The binder covers a surface of the putative monooxygenase YcnE from Trichococcus where helices lie beside beta strands, with a loop running along one side. It is a 69-residue minibinder that meets this surface mainly through its second helix. All structures here are computer models of the two proteins together, and every binding outcome is a prediction drawn from them, not a measurement.

Target sequence: MIVINAEFNIMPEQKQQFLNEISELIQASKQEEGCLSYQLYEAITDENNFVMVEKWENPQAIELHNATSHLQNFAKKVPDYSRDAPKITVSFVKE

Starting binder sequence: NLLEKLEKLKEKIIKKIKEKLPGKKEGQLLKIRFRRLFFFLKFNIKKNGSIDESQEKQVKELIEEVDNQ

Predicted structure:
Amino acid sequence: MIVINAEFNIMPEQKQQFLNEISELIQASKQEEGCLSYQLYEAITDENNFVMVEKWENPQAIELHNATSHLQNFAKKVPDYSRDAPKITVSFVKE
Amino acid sequence: NLLEKLEKLKEKIIKKIKEKLPGKKEGQLLKIRFRRLFFFLKFNIKKNGSIDESQEKQVKELIEEVDNQ
């Protein structure tokens, strides 16, 4: 199992639009083959800091996900919500 | 232009990972991480025309991690 964490720091004035757009991303991503989990979490102590926790069966599922229109459409809009690129970490996890 | 430089940098880093970590899980993790980061950076550059200090720091840290392998 592969876990991807994508951490977003969102401008307060863009938070609602970010949440609307990423909800569409989450819904579509959960339907992909090899997607084991795709969930967004908000920091309790910093309401503008979010992490997407993605769980994938294998590297090929991630490659296909990166080519999807729903990820590309979301990624085009990320600069509207955040001044920073997301912080990306990746791990292999034994099931 | 900056997008072309970004793509060339991505290819150089991916090539270096393949040379230093062939067939290893650590190499797969680094390739996945770089591809996802560069994917997001591409769209930021298209909109803003530049890479900011935070984005540059993330790229430098990843390159250092590859070099330390």
């Amino acid at each position: 199992m592969i876990v991807i964490n994508a951490e977003f720091n969102i401008m307060p004035e863009q938070k609602q639009q970010f949440l609307n757009e990423i909800s569409e991303l989450i819904q579509a991503s959960k339907q992909e083959e090899g997607c084991l989990s795709y969930q967004l979490y908000e920091a309790i102590t910093d309401e503008n800091n979010f992490v997407m926790v993605e769980k994938w069966e294998n590297p090929q599922a991630i490659e296909l996900h990166n080519a999807t229109s729903h990820l590309q459409n979301f990624a085009k809009k990320v600069p509207d919500y955040s001044r920073d690129a997301p912080k990306i970490t990746v791990s292999f996890v034994k099931e | 232009n900056l997008l072309e430089k970004l793509e060339k940098l991505k290819e150089k880093i991916i090539k270096k990972i393949k040379e230093k970590l062939p067939g290893k899980k650590e190499g797969q993790l680094l390739k996945i991480r770089f591809r996802r980061l560069f994917f997001f950076l591409k769209f930021n550059i298209k909109k803003n025309g530049s890479i900011d200090e935070s984005q540059e720091k993330q790229v430098k840290e990843l390159i250092e991690e590859v070099d330390n392998q």

Each design makes one or two replacements in the baseline, the best binder so far, which at first is the starting sequence.

What does L29K+F40A, in the binder's second helix, do to binding? It is predicted to impair binding severely. In the baseline, Leu29 rests on the target's strand residues Val90, Ser91 and Phe92, while Phe40 sits among the target's Phe8, Ala75, Val78, Pro86 and Ile88. The new design has no reliable placement. Adding charge at one largely nonpolar patch and removing a ring from another could each be costly.

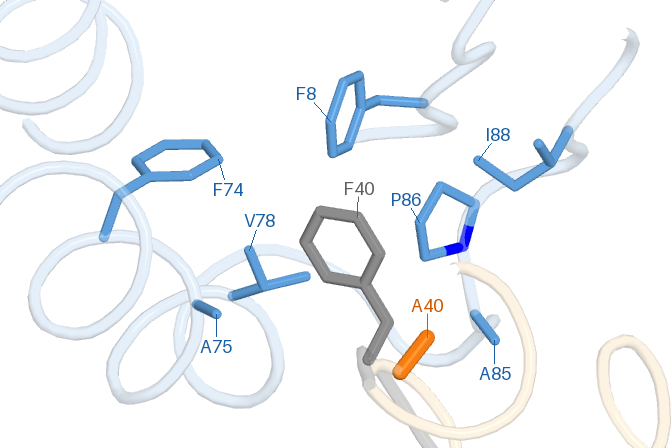
F40A laid onto the baseline pose, with the old side chain gray, the new one orange and target residues, including Phe8, Val78 and Ile88, blue. Here and below, any dashes link polar atoms that lie close in one sampled model; some don't hold up in repeat predictions, and the text doesn't count them.

How does L37K, in the same helix, compare? This design is predicted to bind more tightly. Leu37 only grazes the target's Pro86 and Ile88, whereas Lys37 lies against Ile88 and hydrogen-bonds to the backbone of Ala85 and Pro86. The binder's Asn44 also gains a bond to the target's Arg83 backbone. Lysine probably suits this spot because its amino group can reach exposed carbonyls. L37K enters the baseline.

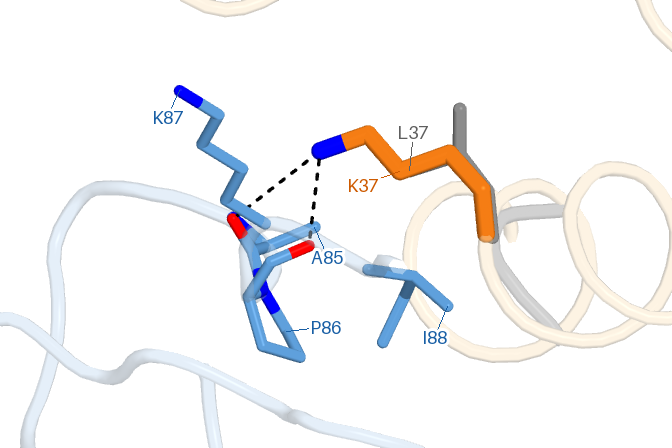
L37K beside the target's Ala85, Pro86, Lys87 and Ile88.

What follows from K25P+F43Y? Predicted binding is about the same, so the baseline stays. Pro25 gives up the contact Lys25 makes with the target's Phe92, while Tyr43 meets the target's Ala75 and Lys76 just as Phe43 does. Proline may be tolerable this early in the helix, and tyrosine preserves the aromatic ring, although opposing effects could be cancelling.

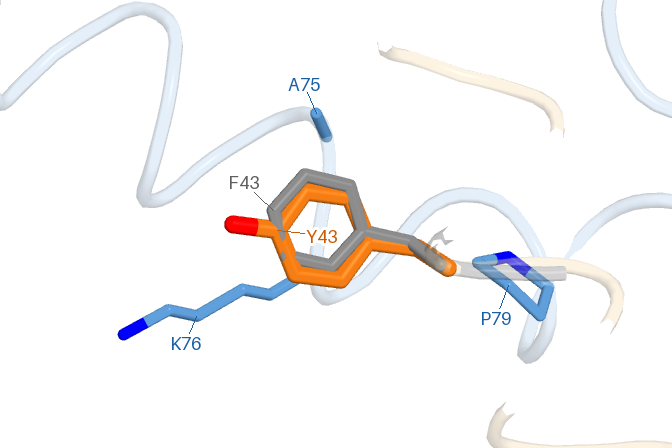
F43Y with the target's Ala75, Lys76 and Pro79.

How does F39P, midway along the second helix, fare? It is predicted to bind far more weakly. Phe39 covers the target's helical Leu71, Gln72 and Ala75, but proline just brushes the last two. The binder also loses hydrogen bonds from Arg33 to the target's Ile88 backbone and from Arg36 to its Asn66, along with Leu41's contact with Ala85. Besides removing a ring, proline probably distorts the helix that carries these residues.

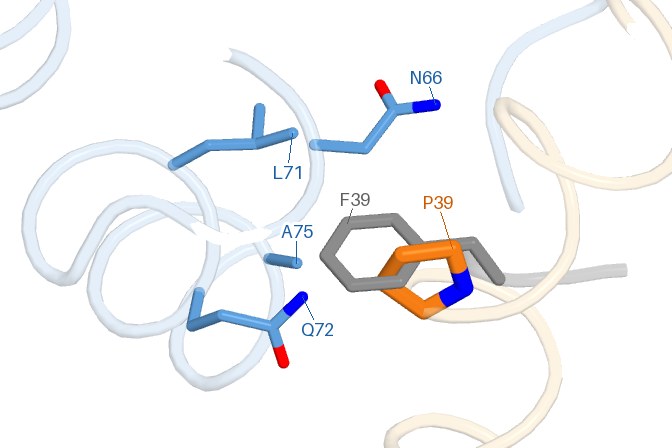
F39P near the target's Asn66, Leu71, Gln72 and Ala75.

What is the effect of F40W+L41A, at neighbouring positions? The pair is predicted to impair binding greatly. Phe40 now touches the target's Phe74, Ala75, Val78 and Pro86, and Trp40 adds Phe8 and Ile88, but Ala41 loses Leu41's hold on the target's Ala85. Despite some new contacts elsewhere, the binder's Arg33 and Lys37 lose their bonds to the backbone of Ile88 and Pro86. The larger ring may displace the helix, or the missing leucine may loosen it.

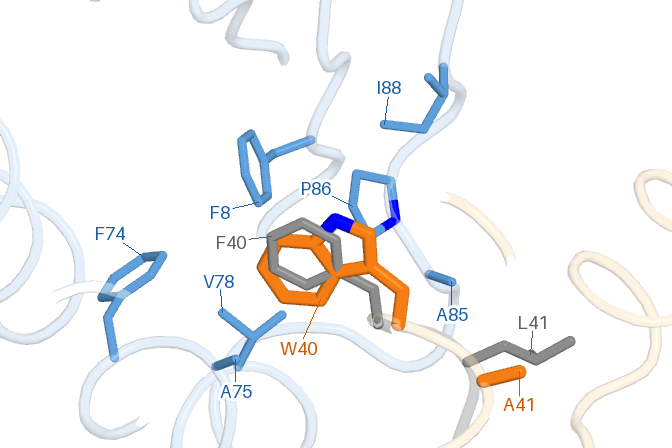
F40W+L41A among the target's Phe8, Phe74, Val78, Ala85 and Pro86.

What happens with K25V+N48Y, at opposite ends of the second helix? These replacements are predicted to improve binding. Val25 keeps the contact with the target's Phe92. Where Asn48 scarcely reaches the target's Pro79 and Arg83, Tyr48 hydrogen-bonds to the Pro79 backbone and lies against Arg83. The binder's Phe43 gains Pro79 too, while its Gln58 leaves the target's Lys87. Tyrosine's reach and flat ring offer a plausible explanation, but valine may also contribute. Both join the baseline.

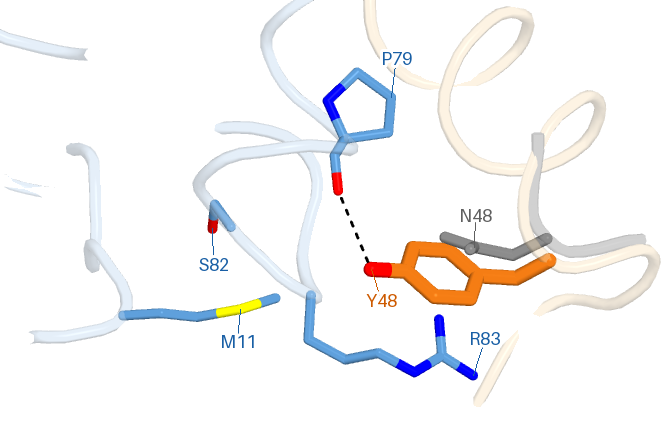
N48Y with the target's Met11, Pro79, Ser82 and Arg83.

How does Q55Y, in the binder's third helix, affect binding? The design is predicted to bind more weakly. Gln55 rests on the target's Asp84, whereas Tyr55 lies on Ala85 and Pro86. The binder's Phe40 and Ser54 gain contacts, but Arg33 and Lys37 lose their backbone bonds and Leu41 leaves the target's Ala85. The ring appears to rearrange the fit along the loop at the expense of more useful interactions.

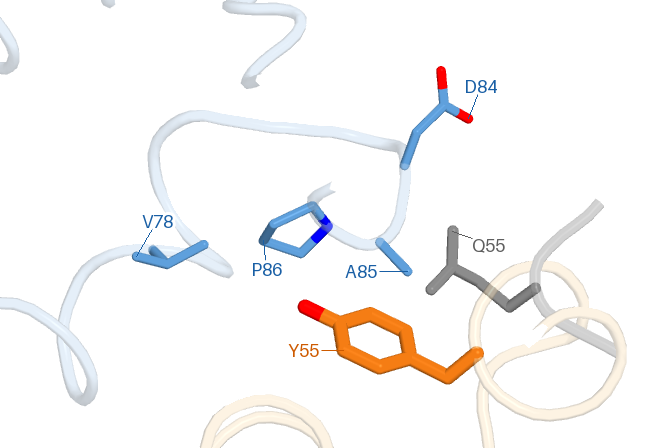
Q55Y beside the target's Asp84, Ala85 and Pro86.

What do the two lysines of R36K+F43K bring? They are predicted to impair binding sharply, and the model finds no dependable pose. In the baseline, Arg36 forms a salt bridge with the target's Glu54, hydrogen-bonds to Asn66 and touches Ile88, while Phe43 covers Ala75, Lys76 and Pro79. Lysine lacks arginine's branched set of donors, and at position 43 it puts positive charge near Lys76. Either could be responsible.

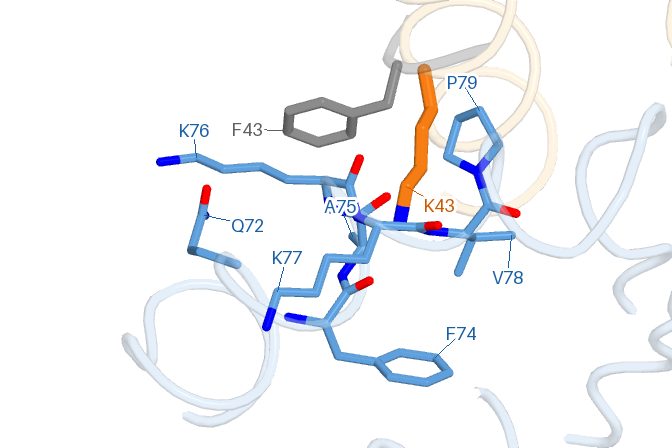
F43K laid onto the baseline pose, near the target's Ala75, Lys76 and Pro79.

Where does Q28E+F43L stand against the baseline? It is predicted to bind much more weakly. Gln28 grazes the target's Pro59, and Glu28 makes no lasting contact. Leu43 retains the target's Ala75 and Lys76 but not Pro79. The binder also loses Arg33's backbone bond and the loop contacts of Leu41 and Gln55. Since tyrosine is tolerated at position 43, a ring may matter there, though the added charge at 28 could share the blame.

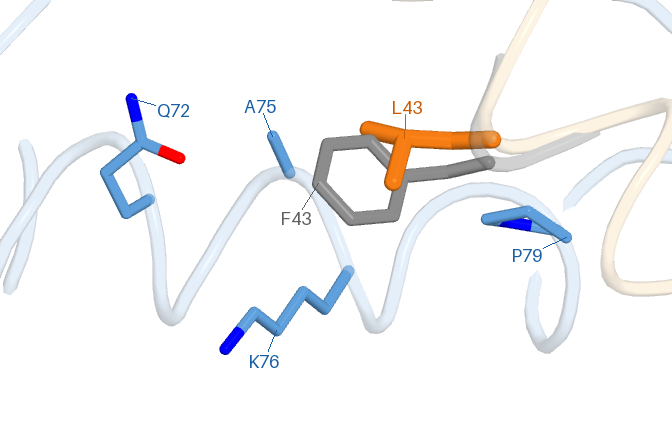
F43L with the target's Gln72, Ala75, Lys76 and Pro79.

What comes of lengthening a side chain with N44Q? Predicted binding is essentially unchanged, and the baseline keeps asparagine. Asn44 hydrogen-bonds to the target's Arg83 backbone. Gln44 bonds instead to the backbone of Ser82 and Asp84, and touches Pro79, Asp84 and Ala85. The loop seems to accept either neutral amide, and the extra contacts bring no clear benefit.

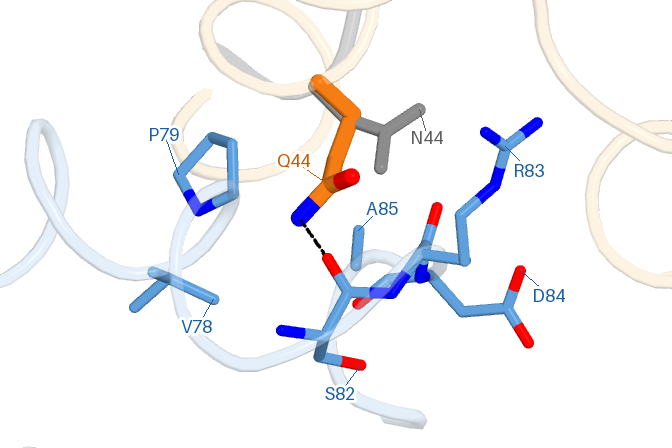
N44Q along the target's Pro79, Ser82, Arg83, Asp84 and Ala85.

What does I32Y do in the second helix? It is predicted to impair binding heavily. Ile32 nestles among the target's Ile2, Ile62 and Val90, where strands meet a helix, but with tyrosine no convincing complex emerges. This hydrophobic cluster probably has too little room for a long, rigid ring tipped with a hydroxyl.

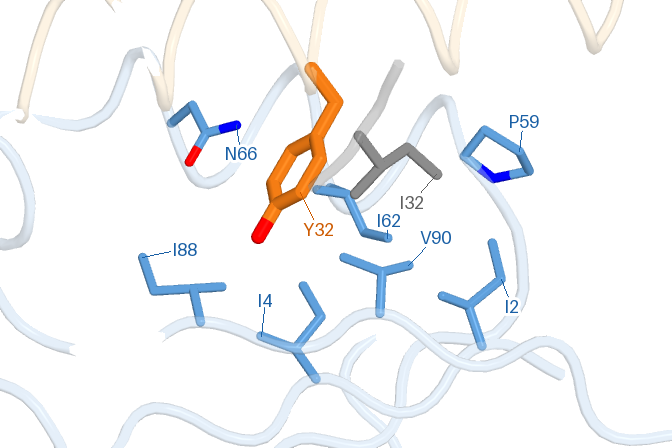
I32Y among the target's Ile2, Ile4, Ile62 and Val90.

How does K37L+N44D turn out? This design is predicted to bind more weakly. Returning to Leu37 removes the bond to the target's Pro86 backbone and leaves only glancing contacts. Asp44 touches the target's Pro79 but loses the Arg83 backbone bond, and the binder's Phe43 and Tyr48 come away from Pro79 and Arg83, respectively. Neither new side chain can donate a hydrogen bond to a carbonyl. That fits the earlier gain from L37K, but leaves aspartate's own effect uncertain.

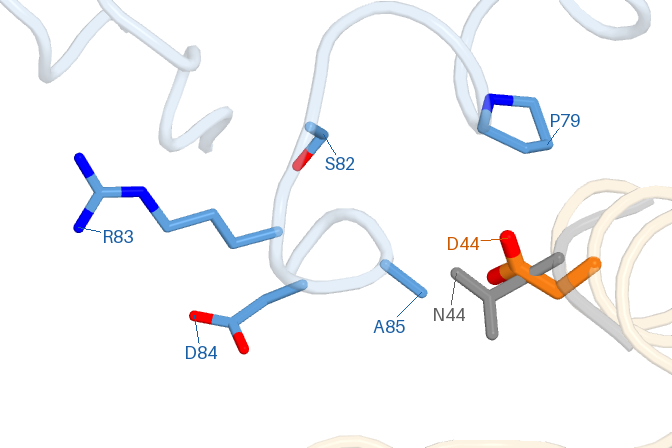
N44D beside the target's Pro79, Ser82, Arg83 and Asp84.

What results from the opposite charges of Y48E+Q55K? The pair is predicted to bind far more weakly. Tyr48's contacts with the target's Pro79 and Arg83 vanish, as does Gln55's with Asp84. Neither Glu48 nor Lys55 finds a steady partner, although Arg83 and Asp84 offer complementary charges. The binder's Asp52 no longer sits near the like-charged Asp84, but any relief is apparently outweighed by the lost grip on the loop.

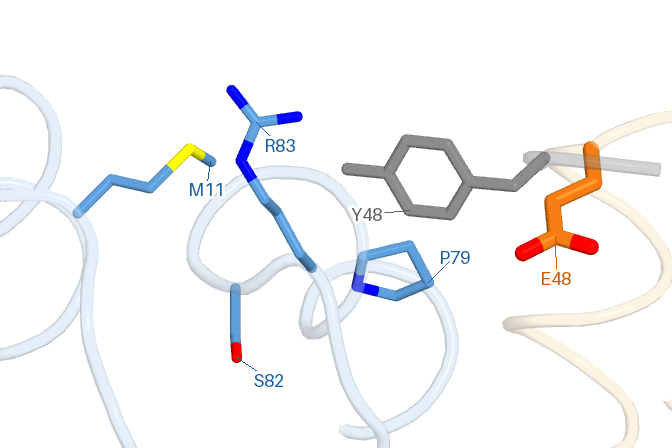
Y48E with the target's Met11, Pro79, Ser82 and Arg83.

What does L41K do on its own? It is predicted to impair binding drastically, leaving no trustworthy pose. Leu41 touches only the target's Ala85, a modest contact that hardly explains so large an effect. A charge may be poorly accommodated against that methyl group, or leucine may help support the binder's own fold.

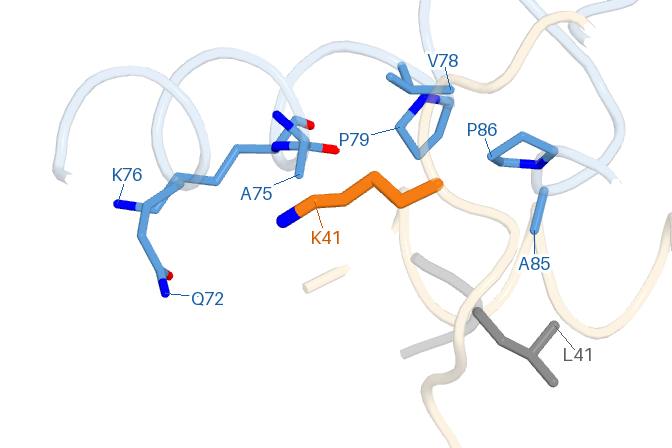
L41K laid onto the baseline pose, near the target's Pro79, Ala85 and Pro86.

How does Q28M+L41E compare? It is predicted to bind much more weakly, and its position on the target is unresolved. The replacements alter Gln28, which skims the target's Pro59, and Leu41, which rests on Ala85. Methionine's role cannot be separated out, but alanine, lysine and glutamate at position 41 all accompany large losses, suggesting a need for nonpolar bulk.

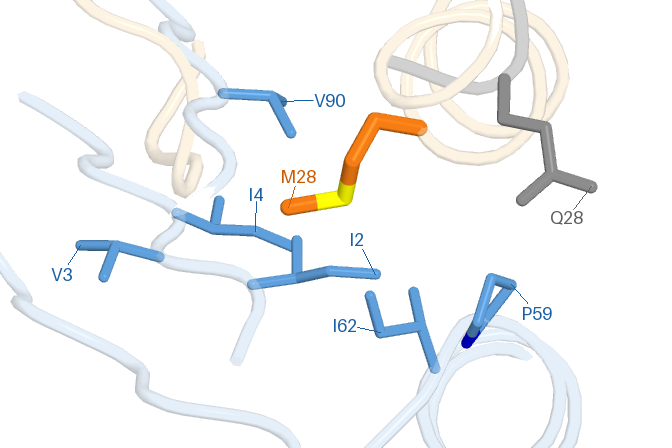
Q28M laid onto the baseline pose, near the target's Ile2, Pro59 and Ile62.

What is the outcome of L29F+Q58R, spanning the second and third helices? It is predicted to impair binding severely, with no well-defined complex. Leu29 lies across the target's Val90, Ser91 and Phe92, while Gln58 only brushes Lys87. Phenylalanine may fit the strand poorly, or arginine may be repelled by Lys87. Both designs that replace Leu29 fare badly, but each carries another change.

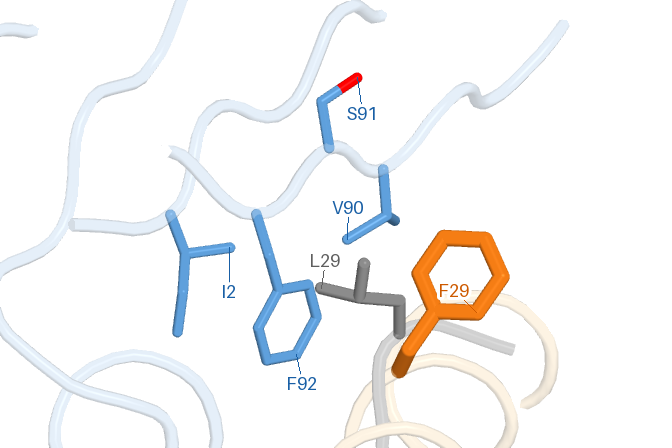
L29F against the target's Ile2, Val90, Ser91 and Phe92.

The best design overall carries K25V+L37K+N48Y. It is predicted to bind more tightly than the starting binder, with a confidently modelled interface.

Final binder sequence: NLLEKLEKLKEKIIKKIKEKLPGKVEGQLLKIRFRRKFFFLKFNIKKYGSIDESQEKQVKELIEEVDNQ

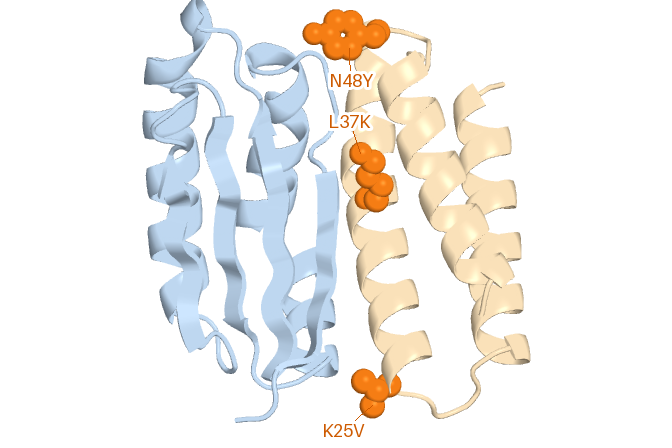
The whole final complex, with the target pale blue, the binder pale orange and side chains that differ from the start as orange spheres.

For this target, the predictions favor a continuous helix with a closely fitted hydrophobic face. The binder's Leu29 and Ile32 supply aliphatic side chains for the patch around the target's Val90. Phe39, Phe40 and Phe43 supply rings for the helical surface around Ala75, with tyrosine apparently acceptable at 43, and Leu41 covers Ala85. Support is most direct at 32, 39 and 41, where single replacements isolate the effect.

Around that face, the models favor hydrogen-bond donors aimed at the target's backbone: Arg33 to Ile88, Lys37 to Pro86, a neutral amide at 44 to the loop, and Tyr48, introduced together with Val25, to Pro79. They also retain Arg36 against the target's Glu54 and Asn66, and Lys47 against its Asp80, though the latter is never varied. They argue against proline in mid-helix, tyrosine at 32 or 55, charge at 41, and added bulk that gains contacts while breaking the backbone bonds.